# Reading a Minibinder's Interface, Mutation by Mutation

We start with an 88-residue minibinder of three helices, set against a DnaJ homologue subfamily C member 28 conserved domain-containing protein from Ktedonobacteria.

The target sequence: MQGKAYQHYIEEQIRDAEERGVFANLPGFGKPLKLDDNPYAGDKALGYSLLKSNGYAPAEIELIKEIRADRERLEKRLERVVQRKNYLRSRRVPPFPSERRAFNTSVEKTAEEYARGLRELNRKILTLNVKAPPALHQQMLDIDRLVAQFRASCPLYKDVM

The starting binder: SNLEEMTSYDLMFLLVRYIKKAEAKDDYSEEQKEKHKSLKDEIIRLALEMIDTQSGGSPSEEDRKKRKKLVKDLEEIVKKMREFLESN

Co-folded model of the target and the binder:
Amino acid sequence: MQGKAYQHYIEEQIRDAEERGVFANLPGFGKPLKLDDNPYAGDKALGYSLLKSNGYAPAEIELIKEIRADRERLEKRLERVVQRKNYLRSRRVPPFPSERRAFNTSVEKTAEEYARGLRELNRKILTLNVKAPPALHQQMLDIDRLVAQFRASCPLYKDVM
Amino acid sequence: SNLEEMTSYDLMFLLVRYIKKAEAKDDYSEEQKEKHKSLKDEIIRLALEMIDTQSGGSPSEEDRKKRKKLVKDLEEIVKKMREFLESN
Repeated sequence: MQGKAYQHYIEEQIRDAEERGVFANLPGFGKPLKLDDNPYAGDKALGYSLLKSNGYAPAEIELIKEIRADRERLEKRLERVVQRKNYLRSRRVPPFPSERRAFNTSVEKTAEEYARGLRELNRKILTLNVKAPPALHQQMLDIDRLVAQFRASCPLYKDVM
Repeated sequence: SNLEEMTSYDLMFLLVRYIKKAEAKDDYSEEQKEKHKSLKDEIIRLALEMIDTQSGGSPSEEDRKKRKKLVKDLEEIVKKMREFLESN
């Protein structure tokens, strides 16, 4: 509740400043980069010259690649637990109590590792957003929501606790 | 479906975006450049603190206290940002 009220308050403060034209006098405000705004897709040697003239650096592009790869790696680790859940639930013979306990432990361990990985990923996203022009900015990840979604997709066995 | 909630991370994203856009202005005095850098450093520090308080589960009492302080710090930074942008 408190977070929602402050979110609306902060949005109103920024909107009020926008309405008074405070941001309109800033160079580059509201202007995305032109064609080839994503130099990441081009020839790196040629794209570095373009990036430099447009405020992009090769390190920013490599950070974008790293963020993408890290996110894919984290999500792949979640998939392994989901596959284990599906396997245990598809069996004719119900999983033994020891298998249920091991699964519950793996879900909790994976959730903790996922949260930790997402914090590291958000630190990289923050670095990107501080160094790169706004056209390259990425939204930071809502860690609590993403971990909750994982937990919901892998419900614990209740009868072993 | 439920309405999607805007998080403190979404608000911090906006703060970083606007202070970064302000960086492109090339007619700041040296005093204004110092104020801009100080504000940018505060936003970065606060963002790092916000990241560190996210557990992915039930927050501890210490984390709840840190989050309440962060909300107050967010309010103050938005006020400082408005004052900086409106005075320049």

The binder's first helix lies along target residues 129 to 142 and also reaches I10, F23 and F29. Its second helix covers target R119 to V130, and the following loop meets target I143 and D144. Its third helix touches the target's N-terminal region, as well as D144.

Every structure and binding effect we discuss is inferred by computation, not observed in an experiment. Each trial mutates the best design so far, which we call the template, and is compared with it.

## Trial 1: V71L

Binder V71, in the third helix, rests against target Q2 and Y6. Leucine here is expected to enhance affinity, so V71L enters the template. The new side chain only grazes target G3, Y6, Q7 and I10. Its extra reach may suit the space, but such light contacts do not establish a reason.

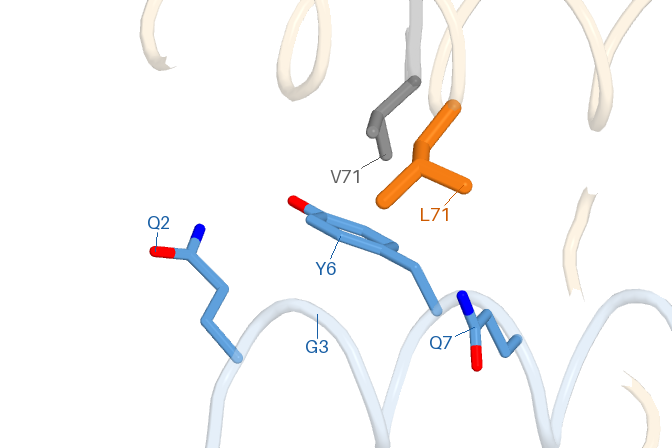
V71L near target Q2, G3, Y6 and Q7, with the old side chain gray, the new one orange and target residues blue. The close-ups each come from a single predicted structure, whose polar contacts are dashed; the text follows the consensus of the predictions, so the two can differ.

## Trial 2: T7S

Binder T7, just before the first helix, brushes target Q7 and E11. With its methyl group removed, the design scores far below the template and is set aside.

Serine skims target D142, and the binder shifts. Binder Y9 gains contacts with target L141 and I143, while binder R17 loses target P134 and binder K20 stops packing against target V130. Those losses may outweigh the gains.

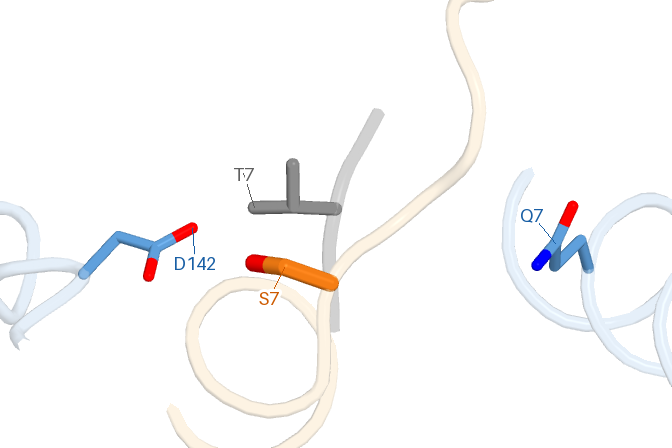
T7S with target Q7 and D142.

## Trial 3: A47N

In the second helix, binder A47 sits against target L126. The predicted effect of asparagine is positive, and we carry it forward.

N47 keeps that contact as the binder repositions. Binder Y9 now packs against target L141 and hydrogen-bonds to the backbone of target I143, while binder F13 loses target Q138 and binder R17 loses target P134. Similar changes accompanied the opposite outcome in trial 2, so they cannot be the whole explanation. Perhaps the larger, neutral side chain fits better beside the leucine.

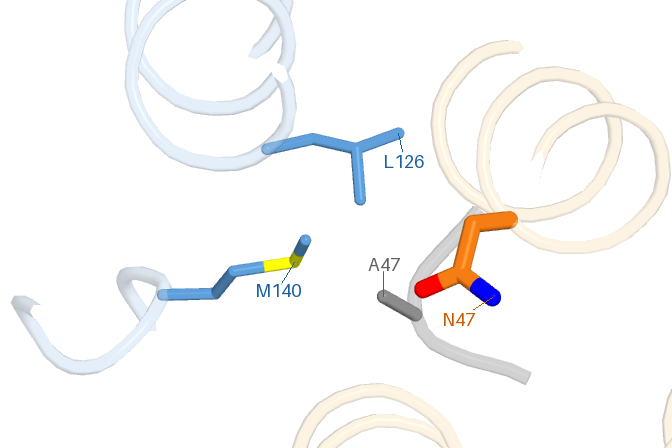
A47N with target L126 and M140.

## Trial 4: F13L

Binder F13 lays its ring against target H137 and Q139 from the first helix. Leucine scores about level with it, and the template keeps phenylalanine.

L13 touches target P32 and H137. Small gains elsewhere, including binder V16 against target V130, come with losses such as binder Y9's hydrogen bond to target I143. An aromatic ring seems dispensable here.

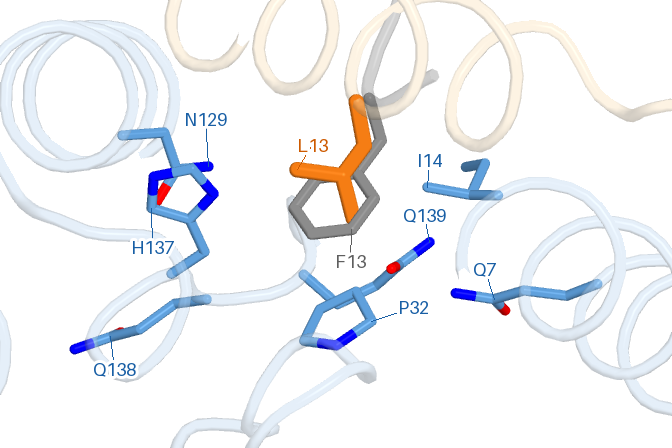
F13L among target Q7, I14, P32, N129, H137, Q138 and Q139.

## Trial 5: Q54I

Binder Q54, in the loop after the second helix, packs against target I143, and its backbone hydrogen-bonds to target R119. The isoleucine variant is far inferior by the score, so glutamine stays.

Both contacts survive, although the binder moves. A side chain branched close to the backbone might strain this loop, but the contacts themselves do not explain the drop.

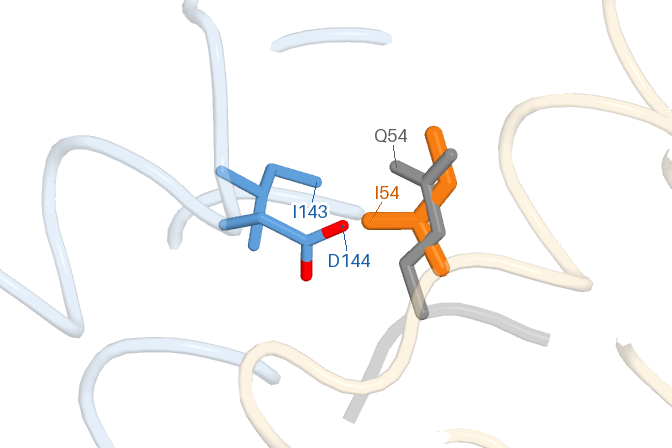
Q54I with target I143 and D144.

## Trial 6: L14P

Binder L14 lies within the first helix and has no lasting contact with the target. Proline is expected to reduce affinity sharply and is not adopted.

The variant cannot be placed on the target with confidence. Proline lacks the backbone NH that a helix needs for hydrogen bonding, so it probably distorts the helix carrying binder F13, V16 and R17.

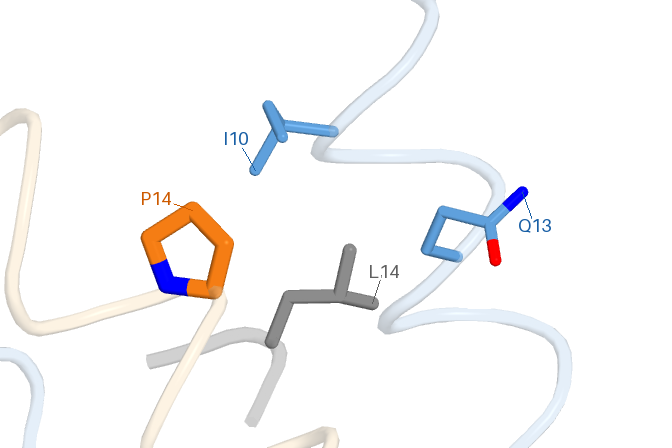
L14P, laid onto the template's pose, with target I10 and Q13.

## Trial 7: T7S+E75R

We return to binder T7 and pair it with binder E75, in the third helix. In the current template, neither touches the target consistently. Together, serine and arginine are superior by the score, and both join the template.

Neither new residue makes a steady contact, but the binder shifts and its Y9 gains packing against target M140. The effect may be indirect. T7S alone fared badly on an earlier template and E75R is untested alone, so we cannot credit either one.

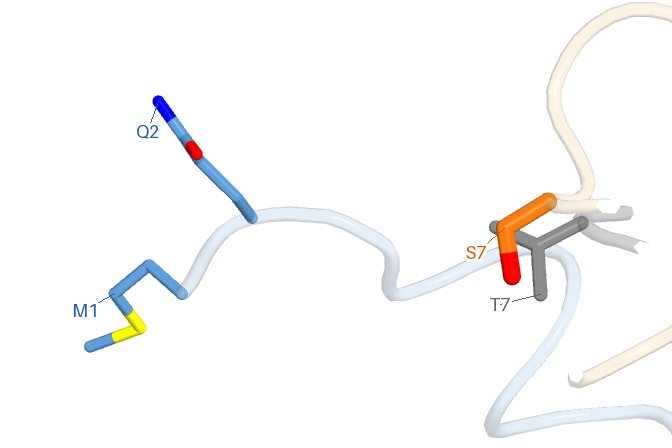
T7S, one of the two mutations, with target M1 and Q2.

## Trial 8: S55N

Binder S55, in the loop after the second helix, lightly touches target A115, R119 and D144. Asparagine leaves predicted affinity essentially unchanged, and we keep serine.

N55 hydrogen-bonds to target R119, and in the shifted pose binder V16 meets target V130. The new bond may merely replace bonds to water, which would bring little net benefit.

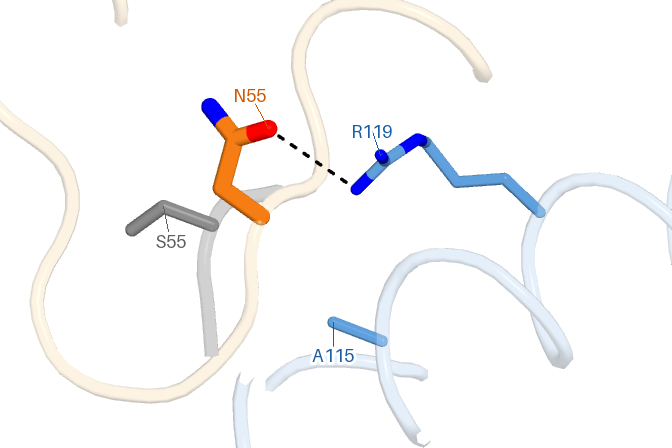
S55N with target A115 and R119.

## Trial 9: Q54E

Again we take binder Q54, with its backbone bond to target R119 and its packing against target I143. This time it becomes glutamate. The predicted effect is negative, and the template stands.

E54 keeps both contacts and also packs against target R119, without forming a salt bridge. A charge may be unwelcome beside hydrophobic I143 and acidic D144 on the target. Taken with trial 5, this suggests that glutamine's combination of flexibility and neutrality matters.

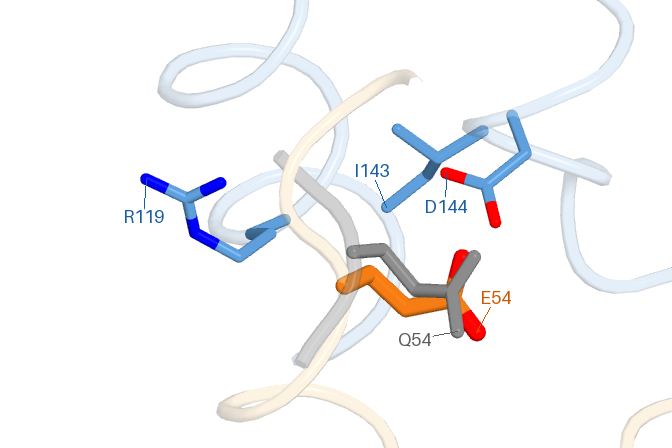
Q54E with target R119, I143 and D144.

## Trial 10: E5K

Binder E5, near the N-terminus, has no regular partner on the target. Reversing its charge makes little difference to the score, so the mutation is left out.

Lysine finds no partner either, though the binder moves and its K20 loses packing against target P134. This position probably faces mostly solvent.

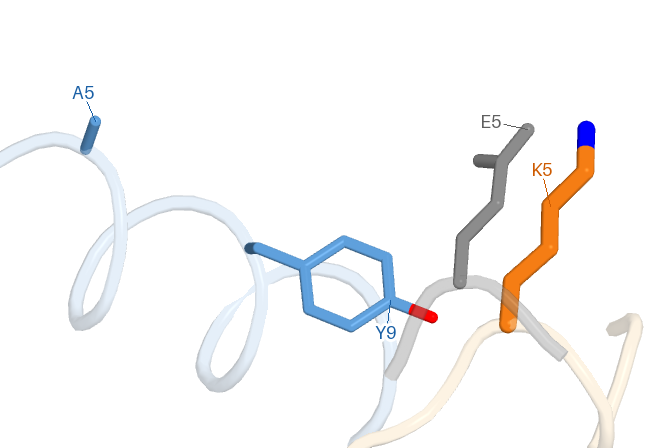
E5K with target A5 and Y9.

## Trial 11: D10E

In the first helix, binder D10 makes glancing contact with target Y6 and I10. The longer glutamate scores on a par with the template, which retains aspartate.

E10 has no stable contact, while binder Y9 gains a hydrogen bond to the backbone of target L141. The original light contacts apparently contribute little.

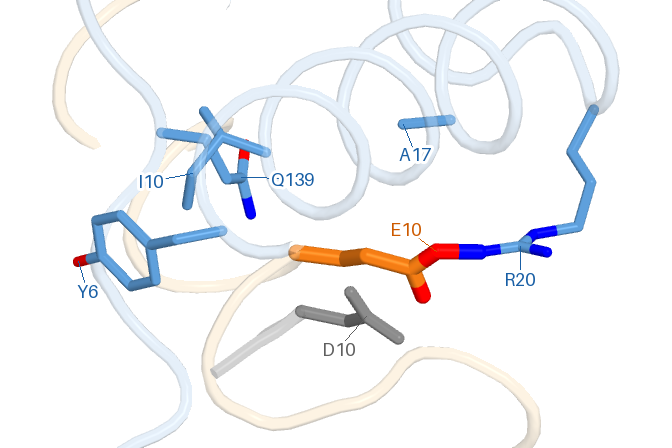
D10E with target Y6, I10, A17, R20 and Q139.

## Trial 12: S1Y+I51V

Binder S1 is a terminal residue with no persistent target contact, whereas binder I51, in the second helix, nestles among target R119, N122, R123 and M140. With tyrosine and valine in their places, the design scores far below the template. We keep neither.

Y1 stays clear of the target. V51 retains target R119 and N122 but loses R123 and M140, and the pose changes. Underfilling that site is a plausible cause, though the paired mutations prevent a firm assignment.

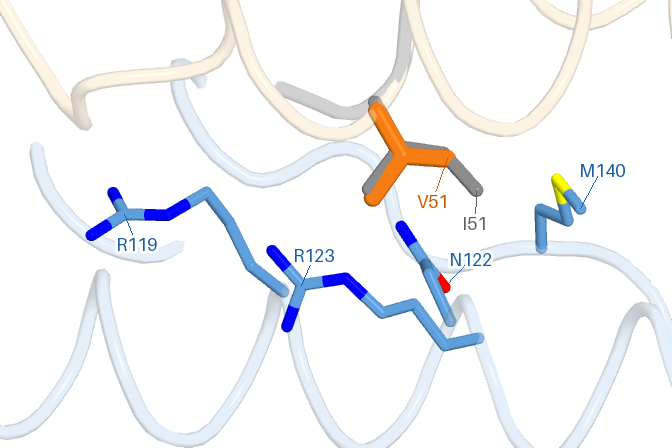
I51V, one of the two mutations, with target R119, N122, R123 and M140.

## Trial 13: E5D

Binder E5, still without a steady target contact, now becomes the shorter aspartate. The predicted effect is neutral, and E5 remains. D5 does not engage the target either. With lysine also tolerated, this position seems indifferent to these changes in charge and length.

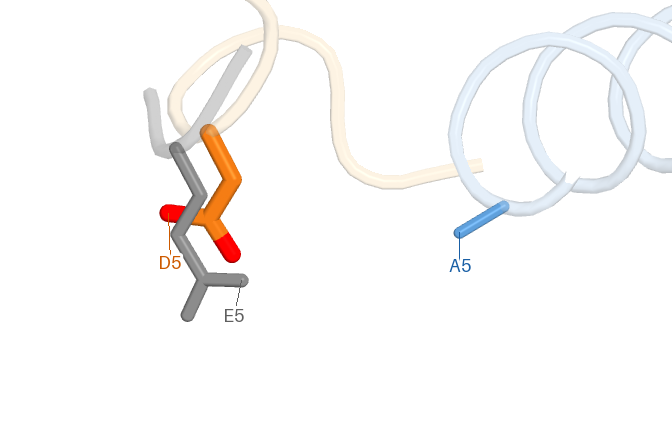
E5D with target A5.

## Trial 14: L48K

Binder L48, in the second helix, meets target L126, leucine against leucine. Substituting lysine is expected to reduce affinity greatly, so we discard it.

No reliable bound arrangement emerges. Lysine would put a positive charge on a hydrophobic contact near positively charged target R123, and both features are likely to be unfavorable.

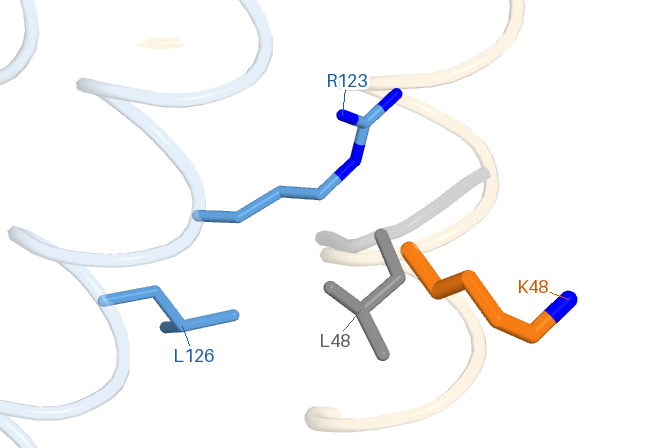
L48K, laid onto the template's pose, with target R123 and L126.

## Trial 15: I44V

Earlier in the same helix, binder I44 leans on target V130. Valine, one carbon smaller, is about equal by the score, and the template is unchanged.

V44 only brushes target L126 and V130. Close packing seems less important here, provided perhaps that the side chain stays hydrophobic.

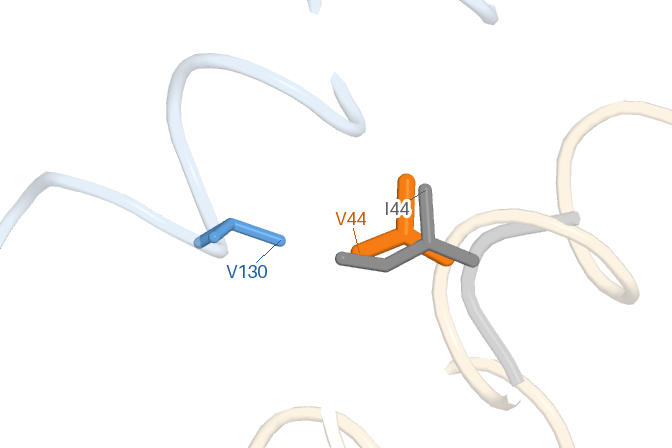
I44V with target V130.

## Trial 16: N47D

Binder N47, introduced in trial 3, rests on target L126. Aspartate has nearly the same shape but carries a negative charge. The predicted effect is strongly negative, and asparagine stays.

The model no longer settles on a convincing complex. Since alanine and asparagine both fit here, the likely problem is the cost of stripping water from a charged group beside the target's leucine.

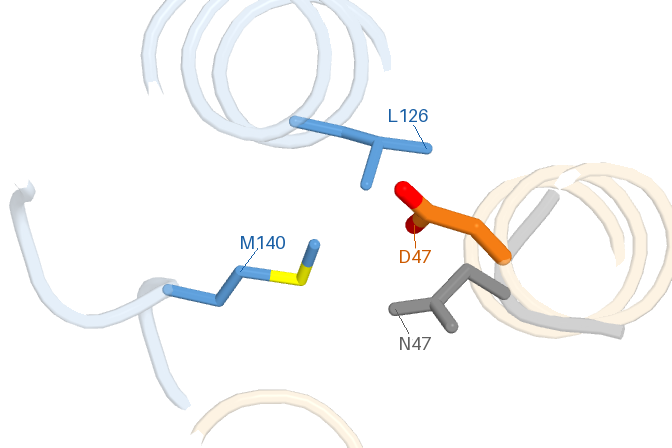
N47D, laid onto the template's pose, with target L126 and M140.

## Trial 17: R67M

From the third helix, binder R67 forms a salt bridge with target D144. Methionine is far inferior by the score and is not taken up.

The variant's position on the target is left uncertain. Methionine offers length but no charge, so losing the salt bridge probably removes an important anchor.

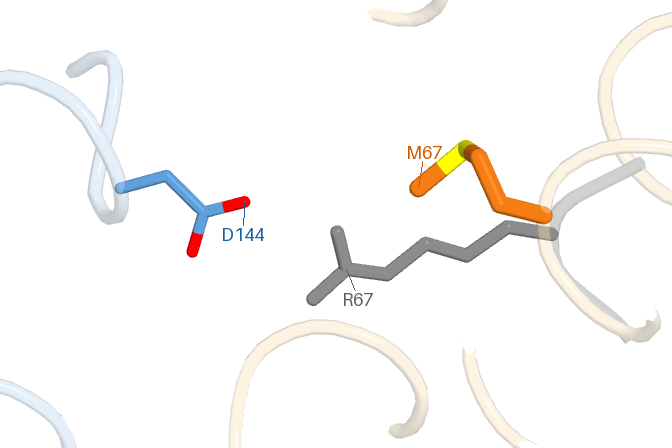
R67M, laid onto the template's pose, with target D144.

## What this target wants

The best design is the template from trial 7, carrying T7S+A47N+V71L+E75R. It scores far above the starting design, and its interface is predicted with confidence.

Its sequence: SNLEEMSSYDLMFLLVRYIKKAEAKDDYSEEQKEKHKSLKDEIIRLNLEMIDTQSGGSPSEEDRKKRKKLLKDLREIVKKMREFLESN

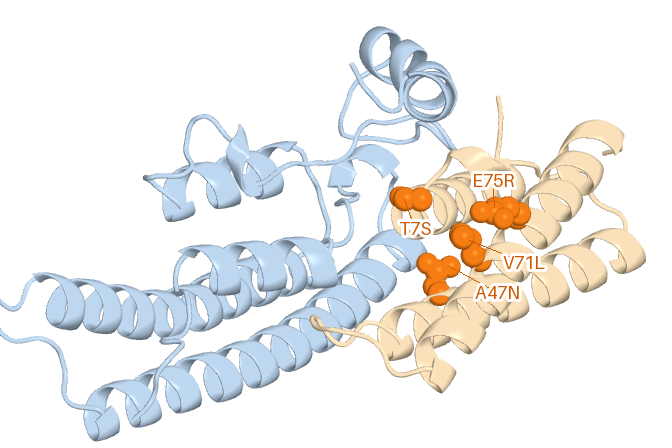
The final complex, with the target pale blue, the binder pale orange and side chains that differ from the start as orange spheres.

The predictions favor a largely hydrophobic second helix against target R119 to V130. That means leucine at binder 48 and a neutral residue at 47, where asparagine scores above alanine. It probably also means isoleucine at 51, reaching target M140, while 44 tolerates valine.

Polar contacts border this patch. The predictions favor arginine at binder 67, paired with target D144, and glutamine at binder 54, beside target I143. Binder D52 also pairs with target R123, though no trial tests it.

The first helix supplies the other main surface, with binder Y9, M12, F13, V16, R17 and K20 along target N129 to I143. Of these, only F13 is varied, and leucine serves about as well. Most of the starting contacts with the target's N-terminal region are absent from the final model.

The changes to avoid, by these predictions, are aspartate at binder 47 or lysine at 48 beside target L126, proline within the first helix, isoleucine or glutamate at binder 54, and loss of the positive charge facing target D144.